Designing an antibody Fv against peptidyl-tRNA hydrolase

The target is peptidyl-tRNA hydrolase: MKKMYIAINSDLNMSPGKVGAQVAHAVYDYLYNKILDTVSCSYETEIIAHELIDLKCDLTSFKNNGDTICILKAKEAQLLKFKEKGYLTIVDRGLTEIPKNSITCVNLGIFNEDEIPSTIKRLRLY

The starting Fv, with its heavy (H:) and light (L:) chains each numbered sequentially: VH: QVQLVQSGAEVKKPGSSVKVSCKASGGSHSGSGISWVRQAPGQGLEWMGSIDLSNGATNYAQKFQGRVTITADESTSTAYMELSSLRSEDTAVYYCARSYKRILIHWGQGTLVTVSS VL: DIQMTQSPSSVSASVGDRVTITCRASQGITRKLNWYQQKPGKAPKLLIYAAKYLYSGVPSRFSGSGSGTDFTLTISSLQPEDFATYYCQQAFEGITFGQGTKVEIK

This is the structural model for those sequences.
């Protein structure tokens, strides 16, 4: 059964409402980018079809596990390392309570608990 | 049909640089990239780096960071790999490959680069 | 970096034999694992992507399985054209190849 993992920037002082909004952005942007990236590519249509099947399986497993989202915390330096590795980051434009262009969270992806990369596994719950 | 044609073999002296070209033809370009992989004589495959053709973003293997530069020219459908400060252990066949989601689907014929004094 | 370890380094086999090659990742990579075949003097060719899907034109005697850290390529009945070197490659973070497995005639 698969869960989604999201790491919040623990170096920011965000209200509960702000944290909720940033997590929502992370969930939406992850799904949006996954779908858009897959359907926008026309290179090797059979590979794309199998990519869509695998994405559907992942999302079905996640949904069958109750849309379970594991909220972790990490320091900004760790989130920047995830960004360098290509993980989806959420950047706030600074229109609210935190500095402009702050990295607020990272969507680490969907995994089975027994397949979580060690760098994610070591992060603490928010 | 995607075809990748690479530039010809080169002989280089230690300390110099080499720039290998890879011209792609056929197929759609959206969501794909070019990856560079080398193979020393009798050795395995070693990834050097990749470029995303949609936005020009590059990703390099740590071993080559600082020595390799990968570029692409959309107008000519050509990618380039430049390796600087060459040494004898850089003697290898250099391949380009058209990739999608880090799957290396279509490969060029390879370019032998020989580094000798 | 994610290290990929293939086993065995080489295998000596006869036409018709079942050949199994394993590949182990140093951390979980989900099913983002590809297999390539390379003959001497030739570029590699994609065989299997996402651990289990055969690329177009690849004979059905090739199959792949695994998820997480442990992966297998199987050739159910070895043919003369299958004598080659086989590489696994992780596609999860960057790109890392295994060291290769040479399948040679017995």
């Amino acid at each position: 059964m698969k869960k989604m993992y999201i790491a919040i920037n623990s170096d920011l002082n965000m209200s509960p409402g702000k944290v909720g909004a940033q997590v929502a952005h992370a969930v939406y942007d992850y799904l949006y980018n996954k779908i858009l990236d897959t359907v926008s590519c026309s290179y090797e249509t059979e590979i794309i079809a199998h990519e869509l099947i695998d994405l559907k399986c992942d999302l079905t497993s996640f949904k069958n596990n109750g849309d379970t989202i594991c909220i972790l915390k990490a320091k900004e330096a760790q989130l920047l390392k995830f960004k360098e590795k290509g993980y989806l980051t959420i950047v706030d434009r600074g229109l609210t309570e935190i500095p402009k262009n702050s990295i607020t969270c990272v969507n680490l992806g969907i995994f089975n608990e027994d397949e979580i990369p060690s760098t994610i596994k070591r992060l603490r719950l928010y | 049909q995607v075809q990748l044609v690479q530039s010809g073999a080169e002989v280089k002296k230690p300390g110099s640089s080499v720039k290998v070209s890879c011209k792609a033809s056929g197929g759609s370009h959206s969501g794909s990239g070019i990856s560079w992989v080398r193979q020393a004589p009798g050795q395995g495959l070693e990834w050097m780096g990749s470029i995303d053709l949609s936005n020009g973003a590059t990703n390099y293997a740590q071993k080559f960071q600082g020595r390799v530069t990968i570029t692409a020219d959309e107008s000519t459908s050509t990618a380039y790999m430049e390796l600087s400060s060459l040494r004898s252990e850089d003697t290898a066949v250099y391949y380009c490959a058209r990739s999608y989601k880090r799957i290396l689907i279509h490969w060029g014929q390879g370019t032998l680069v020989t580094v000798s004094s | 970096d994610i290290q990929m370890t293939q086993s065995p380094s080489s295998v000596s086999a006869s036409v018709g034999d079942r050949v199994t090659i394993t590949c182990r990742a140093s951390q979980g990579i989900t099913r983002k694992l590809n297999w390539y075949q390379q003959k001497p003097g030739k570029a590699p060719k994609l065989l299997i992507y996402a651990a289990k899907y055969l690329y177009s034109g690849v004979p059905s005697r090739f199959s792949g399985s695994g998820s997480g850290t442990d992966f297998t390529l199987t050739i159910s009945s070895l043919q003369p054209e299958d004598f080659a070197t086989y590489y696994c490659q992780q596609a999860f973070e960057g790109i890392t190849f295994g060291q290769g497995t040479k399948v040679e005639i017995k």

All structures and binding effects here are predicted from computer-built interfaces, and none is measured.

Step 1. The substitutions are H:K101→Y in CDR-H3, L:Y49→N in the framework and L:Y53→R in CDR-L2. H:K101 grazes D37 and E51 (target residues carry no prefix). Both tyrosines lie against H50; L:Y49 hydrogen-bonds to it and touches I47, while L:Y53 hydrogen-bonds to D54. Predicted affinity is essentially unchanged, so the starting design remains the template, the best so far. H:Y101 rests on K34 and E51, and L:R53 forms a salt bridge with D54, perhaps offsetting L:N49's loss of H50.

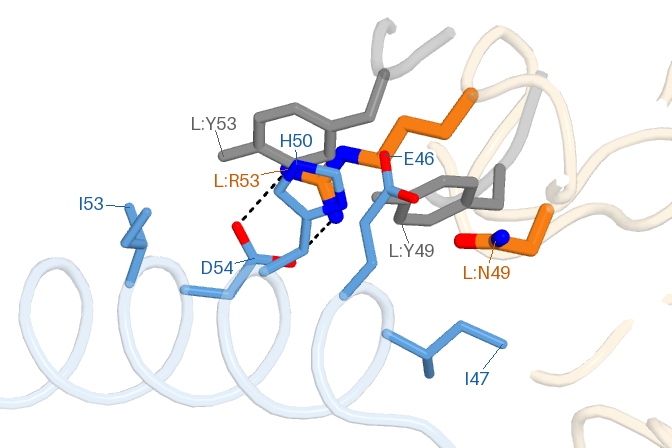
L:Y53→R and L:Y49→N near I47, H50 and D54, with old side chains gray, new ones orange and target residues blue. Throughout, dashed lines are the polar contacts of just the one model drawn; the discussion ignores those that don't recur across predictions.

Step 2. L:T30→G (CDR-L1) and L:F92→M (CDR-L3) accompany L:Y53→K. The threonine touches F111, the phenylalanine F111 and P117, and the tyrosine H50 and D54. Predicted affinity falls sharply. The complex cannot be modelled reliably, so disruption around F111 is only one possible cause.

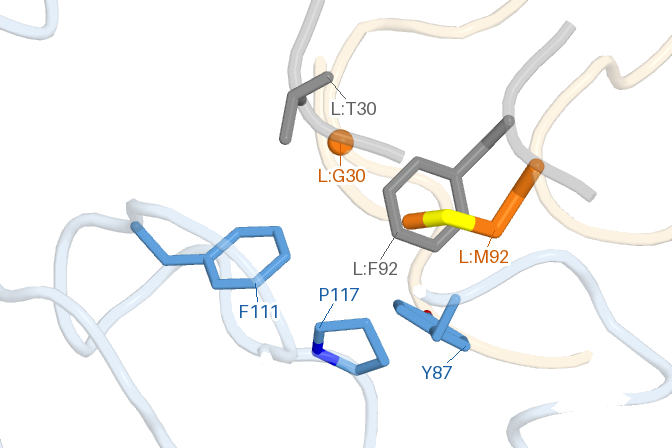
L:F92→M and L:T30→G near Y87, F111 and P117.

Step 3. H:S28→R (CDR-H1) comes with L:Y53→F and L:Y55→R (CDR-L2). The original side chains hydrogen-bond to S42, D54 and E44, respectively. The modelled interaction gets much weaker. No dependable structure emerges, but removing these hydroxyls together may cost too many polar contacts.

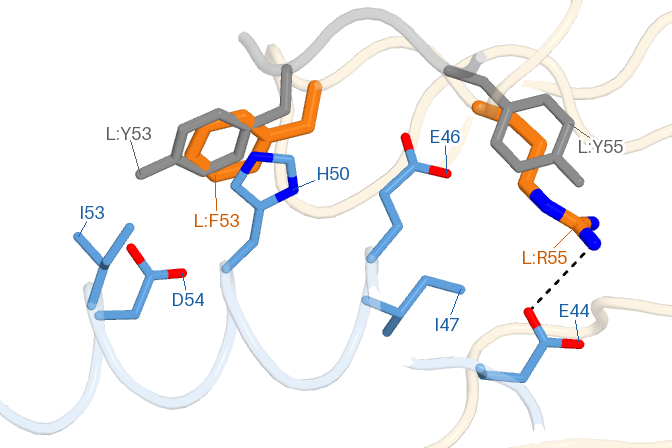
L:Y53→F and L:Y55→R beside E44, I47, H50 and D54.

Step 4. Next come H:S30→F (CDR-H1), H:K101→L and L:E93→D (CDR-L3). H:S30 hydrogen-bonds to the S40 backbone, H:K101 makes only glancing contact, and L:E93 lies against K85 and Y87, hydrogen-bonding to the latter. The variant is predicted to bind far worse. Its placement is uncertain; the missing hydroxyl or the shorter acid could be responsible.

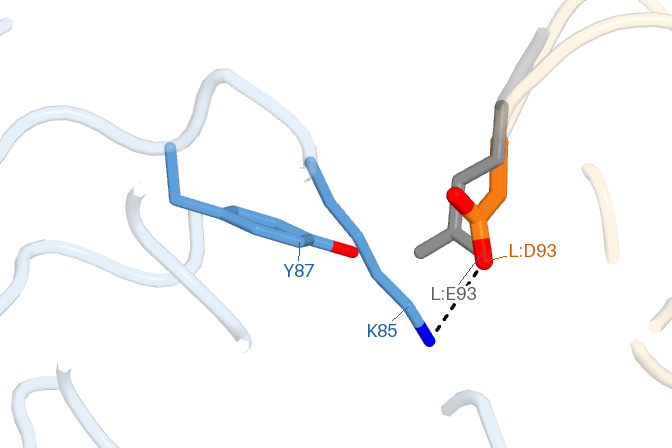
L:E93→D beside K85 and Y87.

Step 5. L:R31→K (CDR-L1) is combined with L:L54→R and L:Y55→F (CDR-L2). L:R31 forms a salt bridge with D54, L:L54 has no lasting contact, and L:Y55 touches E44 and I47. Predicted affinity falls. Although the geometry is unresolved, conservative changes can matter: lysine lacks arginine's broad hydrogen-bonding group, and phenylalanine cannot hydrogen-bond to E44.

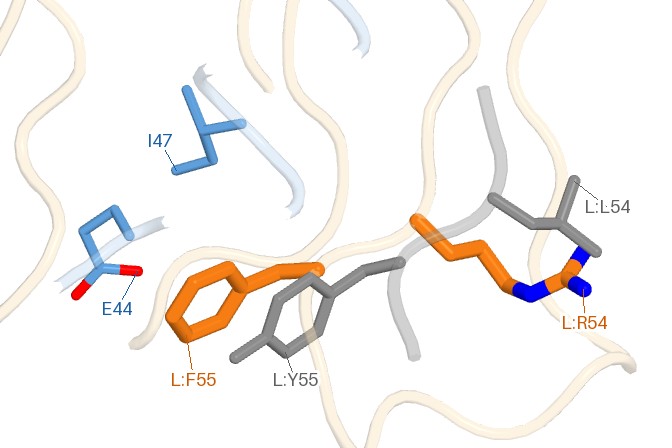
L:Y55→F and L:L54→R, shown with E44 and I47.

Step 6. This step tries H:S30→G, H:I103→V (CDR-H3) and L:Y49→E. The serine bonds to the S40 backbone, the isoleucine brushes I47, and the tyrosine covers I47 and H50. The modelled interface deteriorates. Without a trustworthy arrangement of the partners, the loss cannot be traced to any contact.

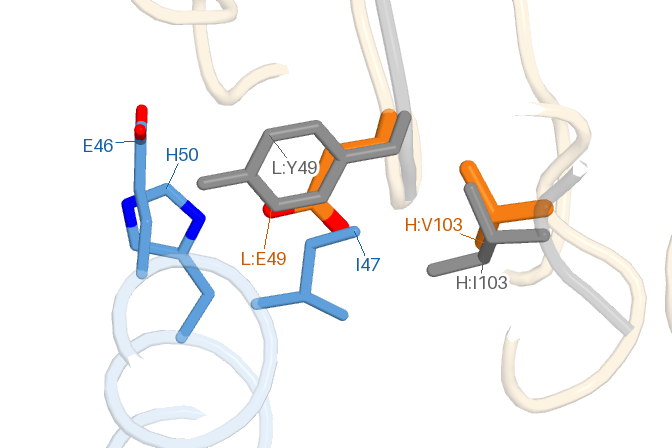
L:Y49→E and H:I103→V near E46, I47 and H50.

Step 7. H:S28→W, L:Y49→N and L:S56→F (CDR-L2) replace residues that meet S42, the I47–H50 surface and, marginally, E46. The modelled interaction gets weaker, and the new contacts are uncertain. Since L:Y49→N is tolerated in step 1, suspicion falls on the bulky rings replacing serines, or on the absence of that step's other substitutions.

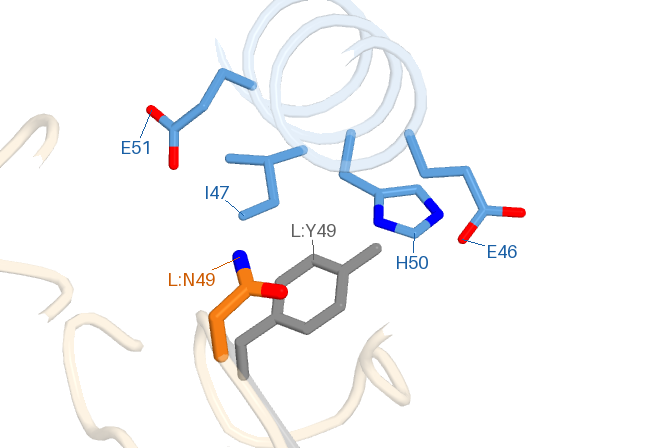
L:Y49→N beside E46, I47, H50 and E51.

Step 8. The substitutions are H:H29→S (CDR-H1), L:T30→A and L:K52→R (CDR-L2). Of the old residues, only L:T30 touches the target consistently, at F111. Predicted affinity rises, and this variant becomes the template. L:R52 forms a salt bridge with the helical residue D54, while H:S29 and L:A30 make no lasting contact. The bridge is a plausible reason, though it is not tested alone.

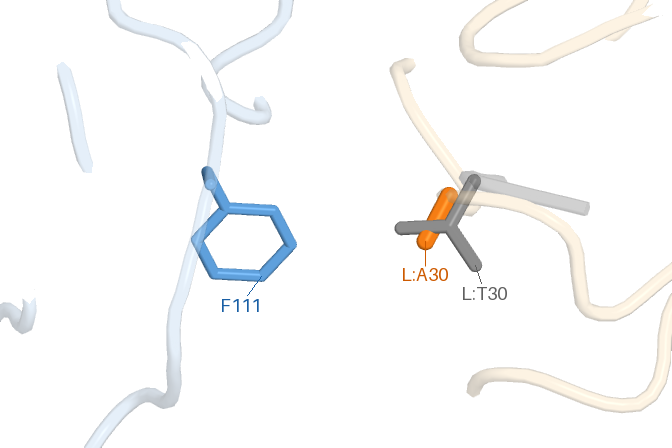
L:T30→A beside F111.

Step 9. L:K32→Y (CDR-L1) is paired with L:F92→L. In the template, the lysine has no regular partner and the phenylalanine sits on F111 and P117. The modelled interface improves, and both substitutions are carried forward. L:L92 keeps those contacts, L:Y32 skims K34 and F111, L:A30 settles on F111, and L:Q27 hydrogen-bonds to the S118 backbone. The light-chain loops may fit more closely, outweighing a new approach of H:K101 to the similarly charged K34.

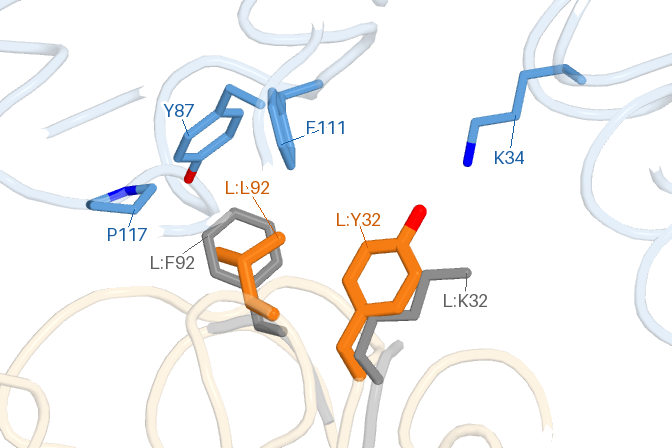
L:F92→L and L:K32→Y among K34, Y87, F111 and P117.

Step 10. H:Y100→F (CDR-H3) and L:R31→I join the reversion L:L92→F. H:Y100 nestles against C41, I47 and I48 and hydrogen-bonds to E51; L:R31 now bridges D54 and D58; L:L92 covers F111 and P117. Predicted affinity falls steeply. Both phenylalanines retain hydrophobic contacts, but the E51 bond and those salt bridges disappear, as do some heavy-chain contacts with S42 and Y43. Placing isoleucine opposite an acidic patch is probably a substantial part of the cost.

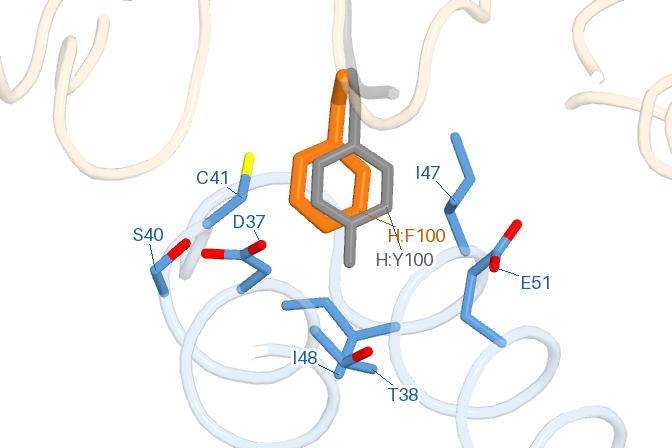
H:Y100→F among T38, C41, I47, I48 and E51.

Step 11. Here H:Y100→W comes with H:S54→R (CDR-H2) and L:I29→V (CDR-L1). H:Y100 has the contacts just described, H:S54 has no steady partner, and L:I29 shares a backbone hydrogen bond with E115. The design is predicted to bind better and becomes the template. H:R54 forms a salt bridge with D37, H:W100 spreads over T38, C41, I47 and E51, and L:V29 scarcely reaches E115. The new charge pair, perhaps helped by the larger ring, seems to outweigh the lost hydrogen bonds.

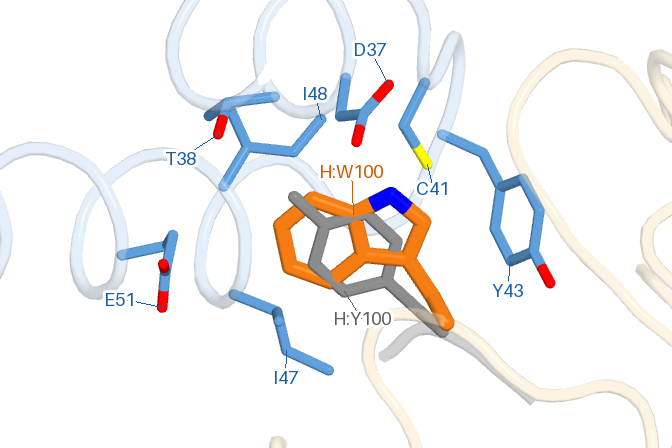
H:Y100→W among T38, C41, I47 and E51.

Step 12. L:A30→V, L:Y49→N and L:E93→P are tried together. The alanine touches F111 and E115, the tyrosine I47 and H50, and the glutamate now has a salt bridge to K85 alongside its Y87 bond. The modelled interface deteriorates severely. No convincing binding geometry results, but proline can make neither polar interaction and may also distort CDR-L3.

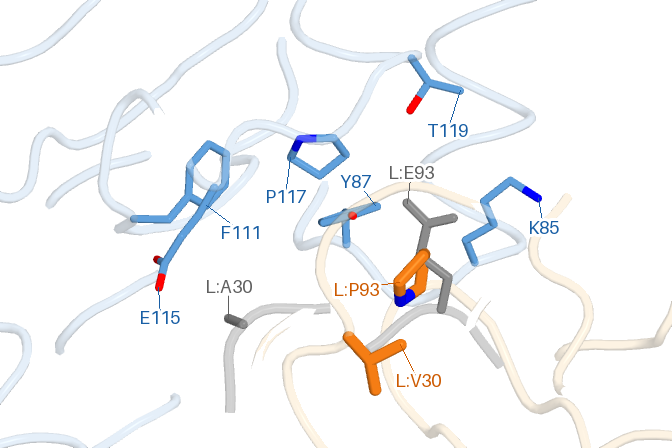
L:E93→P and L:A30→V near K85, Y87, F111 and E115.

Step 13. L:R31→N and L:A50→H (CDR-L2) replace the arginine bridging D54 and D58 and an alanine that just reaches D54. Predicted affinity falls. L:H50 hydrogen-bonds to E51 and D54, but L:N31 keeps only faint contact with D54. As in step 10, the acidic patch appears to favor arginine, and the new hydrogen bonds apparently do not compensate.

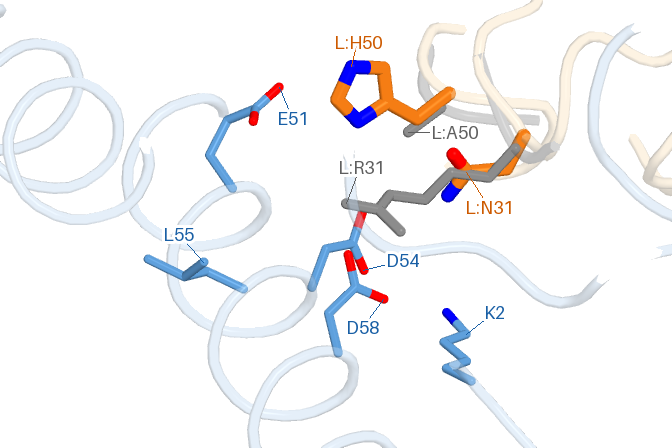
L:R31→N and L:A50→H near E51, D54 and D58.

Step 14. L:A30→I enlarges the residue on F111 and E115, while L:E93→D shortens the one on K85 and Y87. The modelled interaction gets far weaker. L:I30 keeps its partners and L:D93 still bridges K85, but it loses Y87, and L:L92 and L:Q27 shed contacts too. Aspartate may be too short to serve both partners, and isoleucine may displace its neighbors.

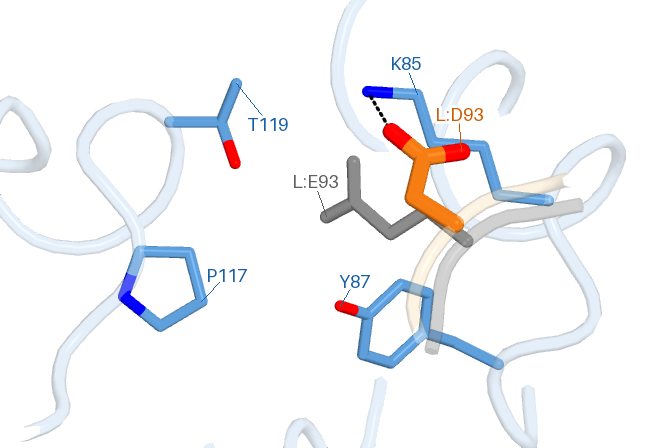
L:E93→D with K85, Y87, P117 and T119.

Step 15. L:Y49→F and L:E93→L replace side chains that hydrogen-bond to H50 and Y87, respectively. The variant is predicted to bind worse. L:F49 still covers I47 and H50, and L:L93 meets F82, Y87 and P117, but both hydrogen bonds vanish. K85 pairs with L:D1 in place of the glutamate and loses its backbone bond to H:R102. Hydrophobic contact seems an incomplete replacement for this polar network.

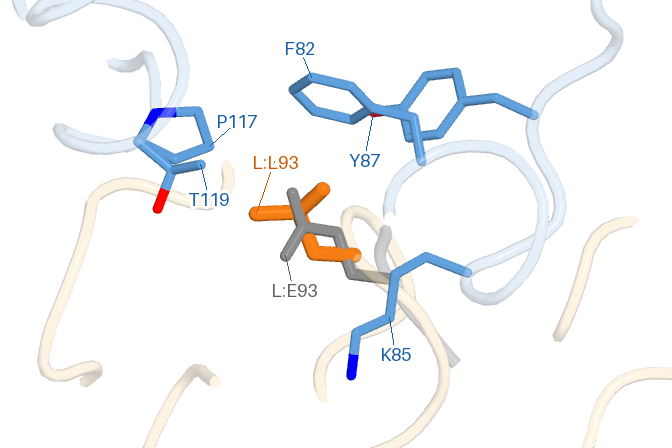
L:E93→L among F82, K85, Y87 and P117.

Step 16. The reversion H:W100→Y accompanies L:Y55→R. The tryptophan covers T38, C41, I47 and E51; L:Y55 touches I47 and hydrogen-bonds to E44. Predicted affinity holds about steady, and the template stays. L:R55 hardly engages E44, but H:Y100 regains its E51 hydrogen bond and touches Y43 and I48. Either both substitutions are mild or their effects cancel.

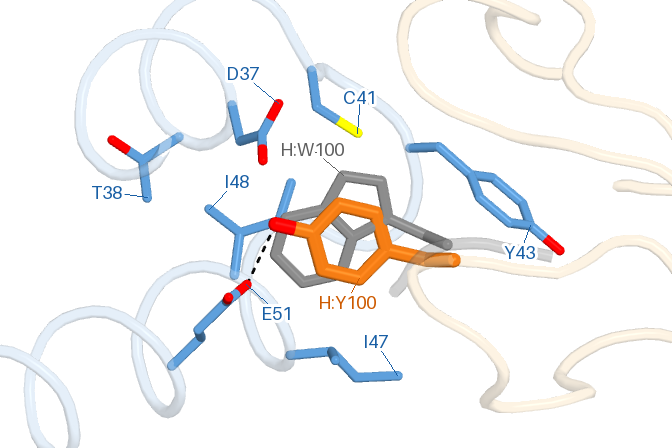
H:W100→Y among C41, Y43, I47, I48 and E51.

Step 17. The substitutions are H:R98→G (CDR-H3), L:G28→S (CDR-L1) and L:E93→S. H:R98 leans on Y43, L:G28 lightly touches E115 through P117, and L:E93 holds K85 and Y87. The modelled interaction weakens. L:S28 gains a hydrogen bond to the E115 backbone, but H:G98 leaves Y43 and L:S93 merely rests on Y87. Those losses likely outweigh the gain.

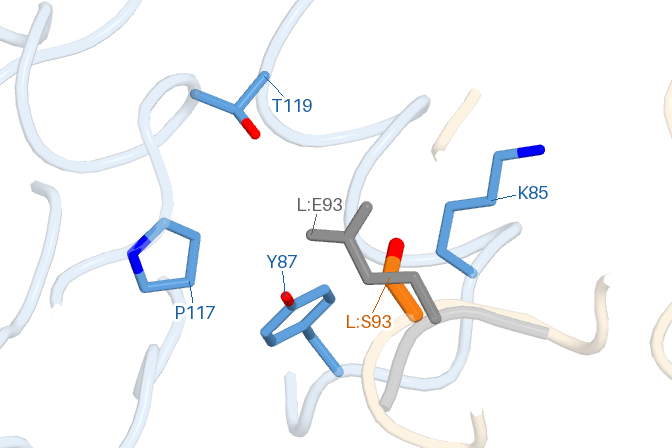
L:E93→S near K85, Y87, P117 and T119.

The best design is the template from step 11, predicted to bind far better than the start. It carries H:H29→S, H:S54→R, H:Y100→W, L:I29→V, L:T30→A, L:K32→Y, L:K52→R and L:F92→L, and its interface is modelled with confidence.

Its sequence: VH: QVQLVQSGAEVKKPGSSVKVSCKASGGSSSGSGISWVRQAPGQGLEWMGSIDLRNGATNYAQKFQGRVTITADESTSTAYMELSSLRSEDTAVYYCARSWKRILIHWGQGTLVTVSS VL: DIQMTQSPSSVSASVGDRVTITCRASQGVARYLNWYQQKPGKAPKLLIYAARYLYSGVPSRFSGSGSGTDFTLTISSLQPEDFATYYCQQALEGITFGQGTKVEIK

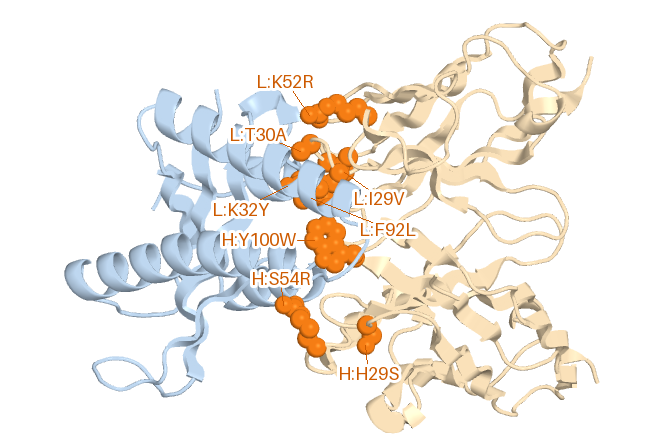
The final complex, with the target pale blue, the binder pale orange and side chains that differ from the start as orange spheres.

What does this target want from a binder? Every step changes several residues, so preferences at single positions are inferences. The predictions favor arginines opposite the target's helical acids: L:R31 at D54 and D58, L:R52 at D54, and H:R54 at D37. Around C41, I47 and E51 they favor a large aromatic with a polar group, tryptophan or tyrosine, at H:100. Tyrosines at L:49, L:53 and L:55 cover the stretch from E44 to D54, though each can be replaced in some combination. H:S28, H:S30 and H:R98 hold S42, S40 and Y43.

Near F111 and P117, the favored combination is a small residue at L:30 and leucine at L:92. At L:93, glutamate has the charge and reach to engage both K85 and Y87, and every variant replacing it is predicted to bind worse. The predictions argue against shortening or neutralizing that glutamate, replacing L:R31, putting bulky residues in place of H:S28 or H:S30, and removing several hydrogen-bonding groups at once.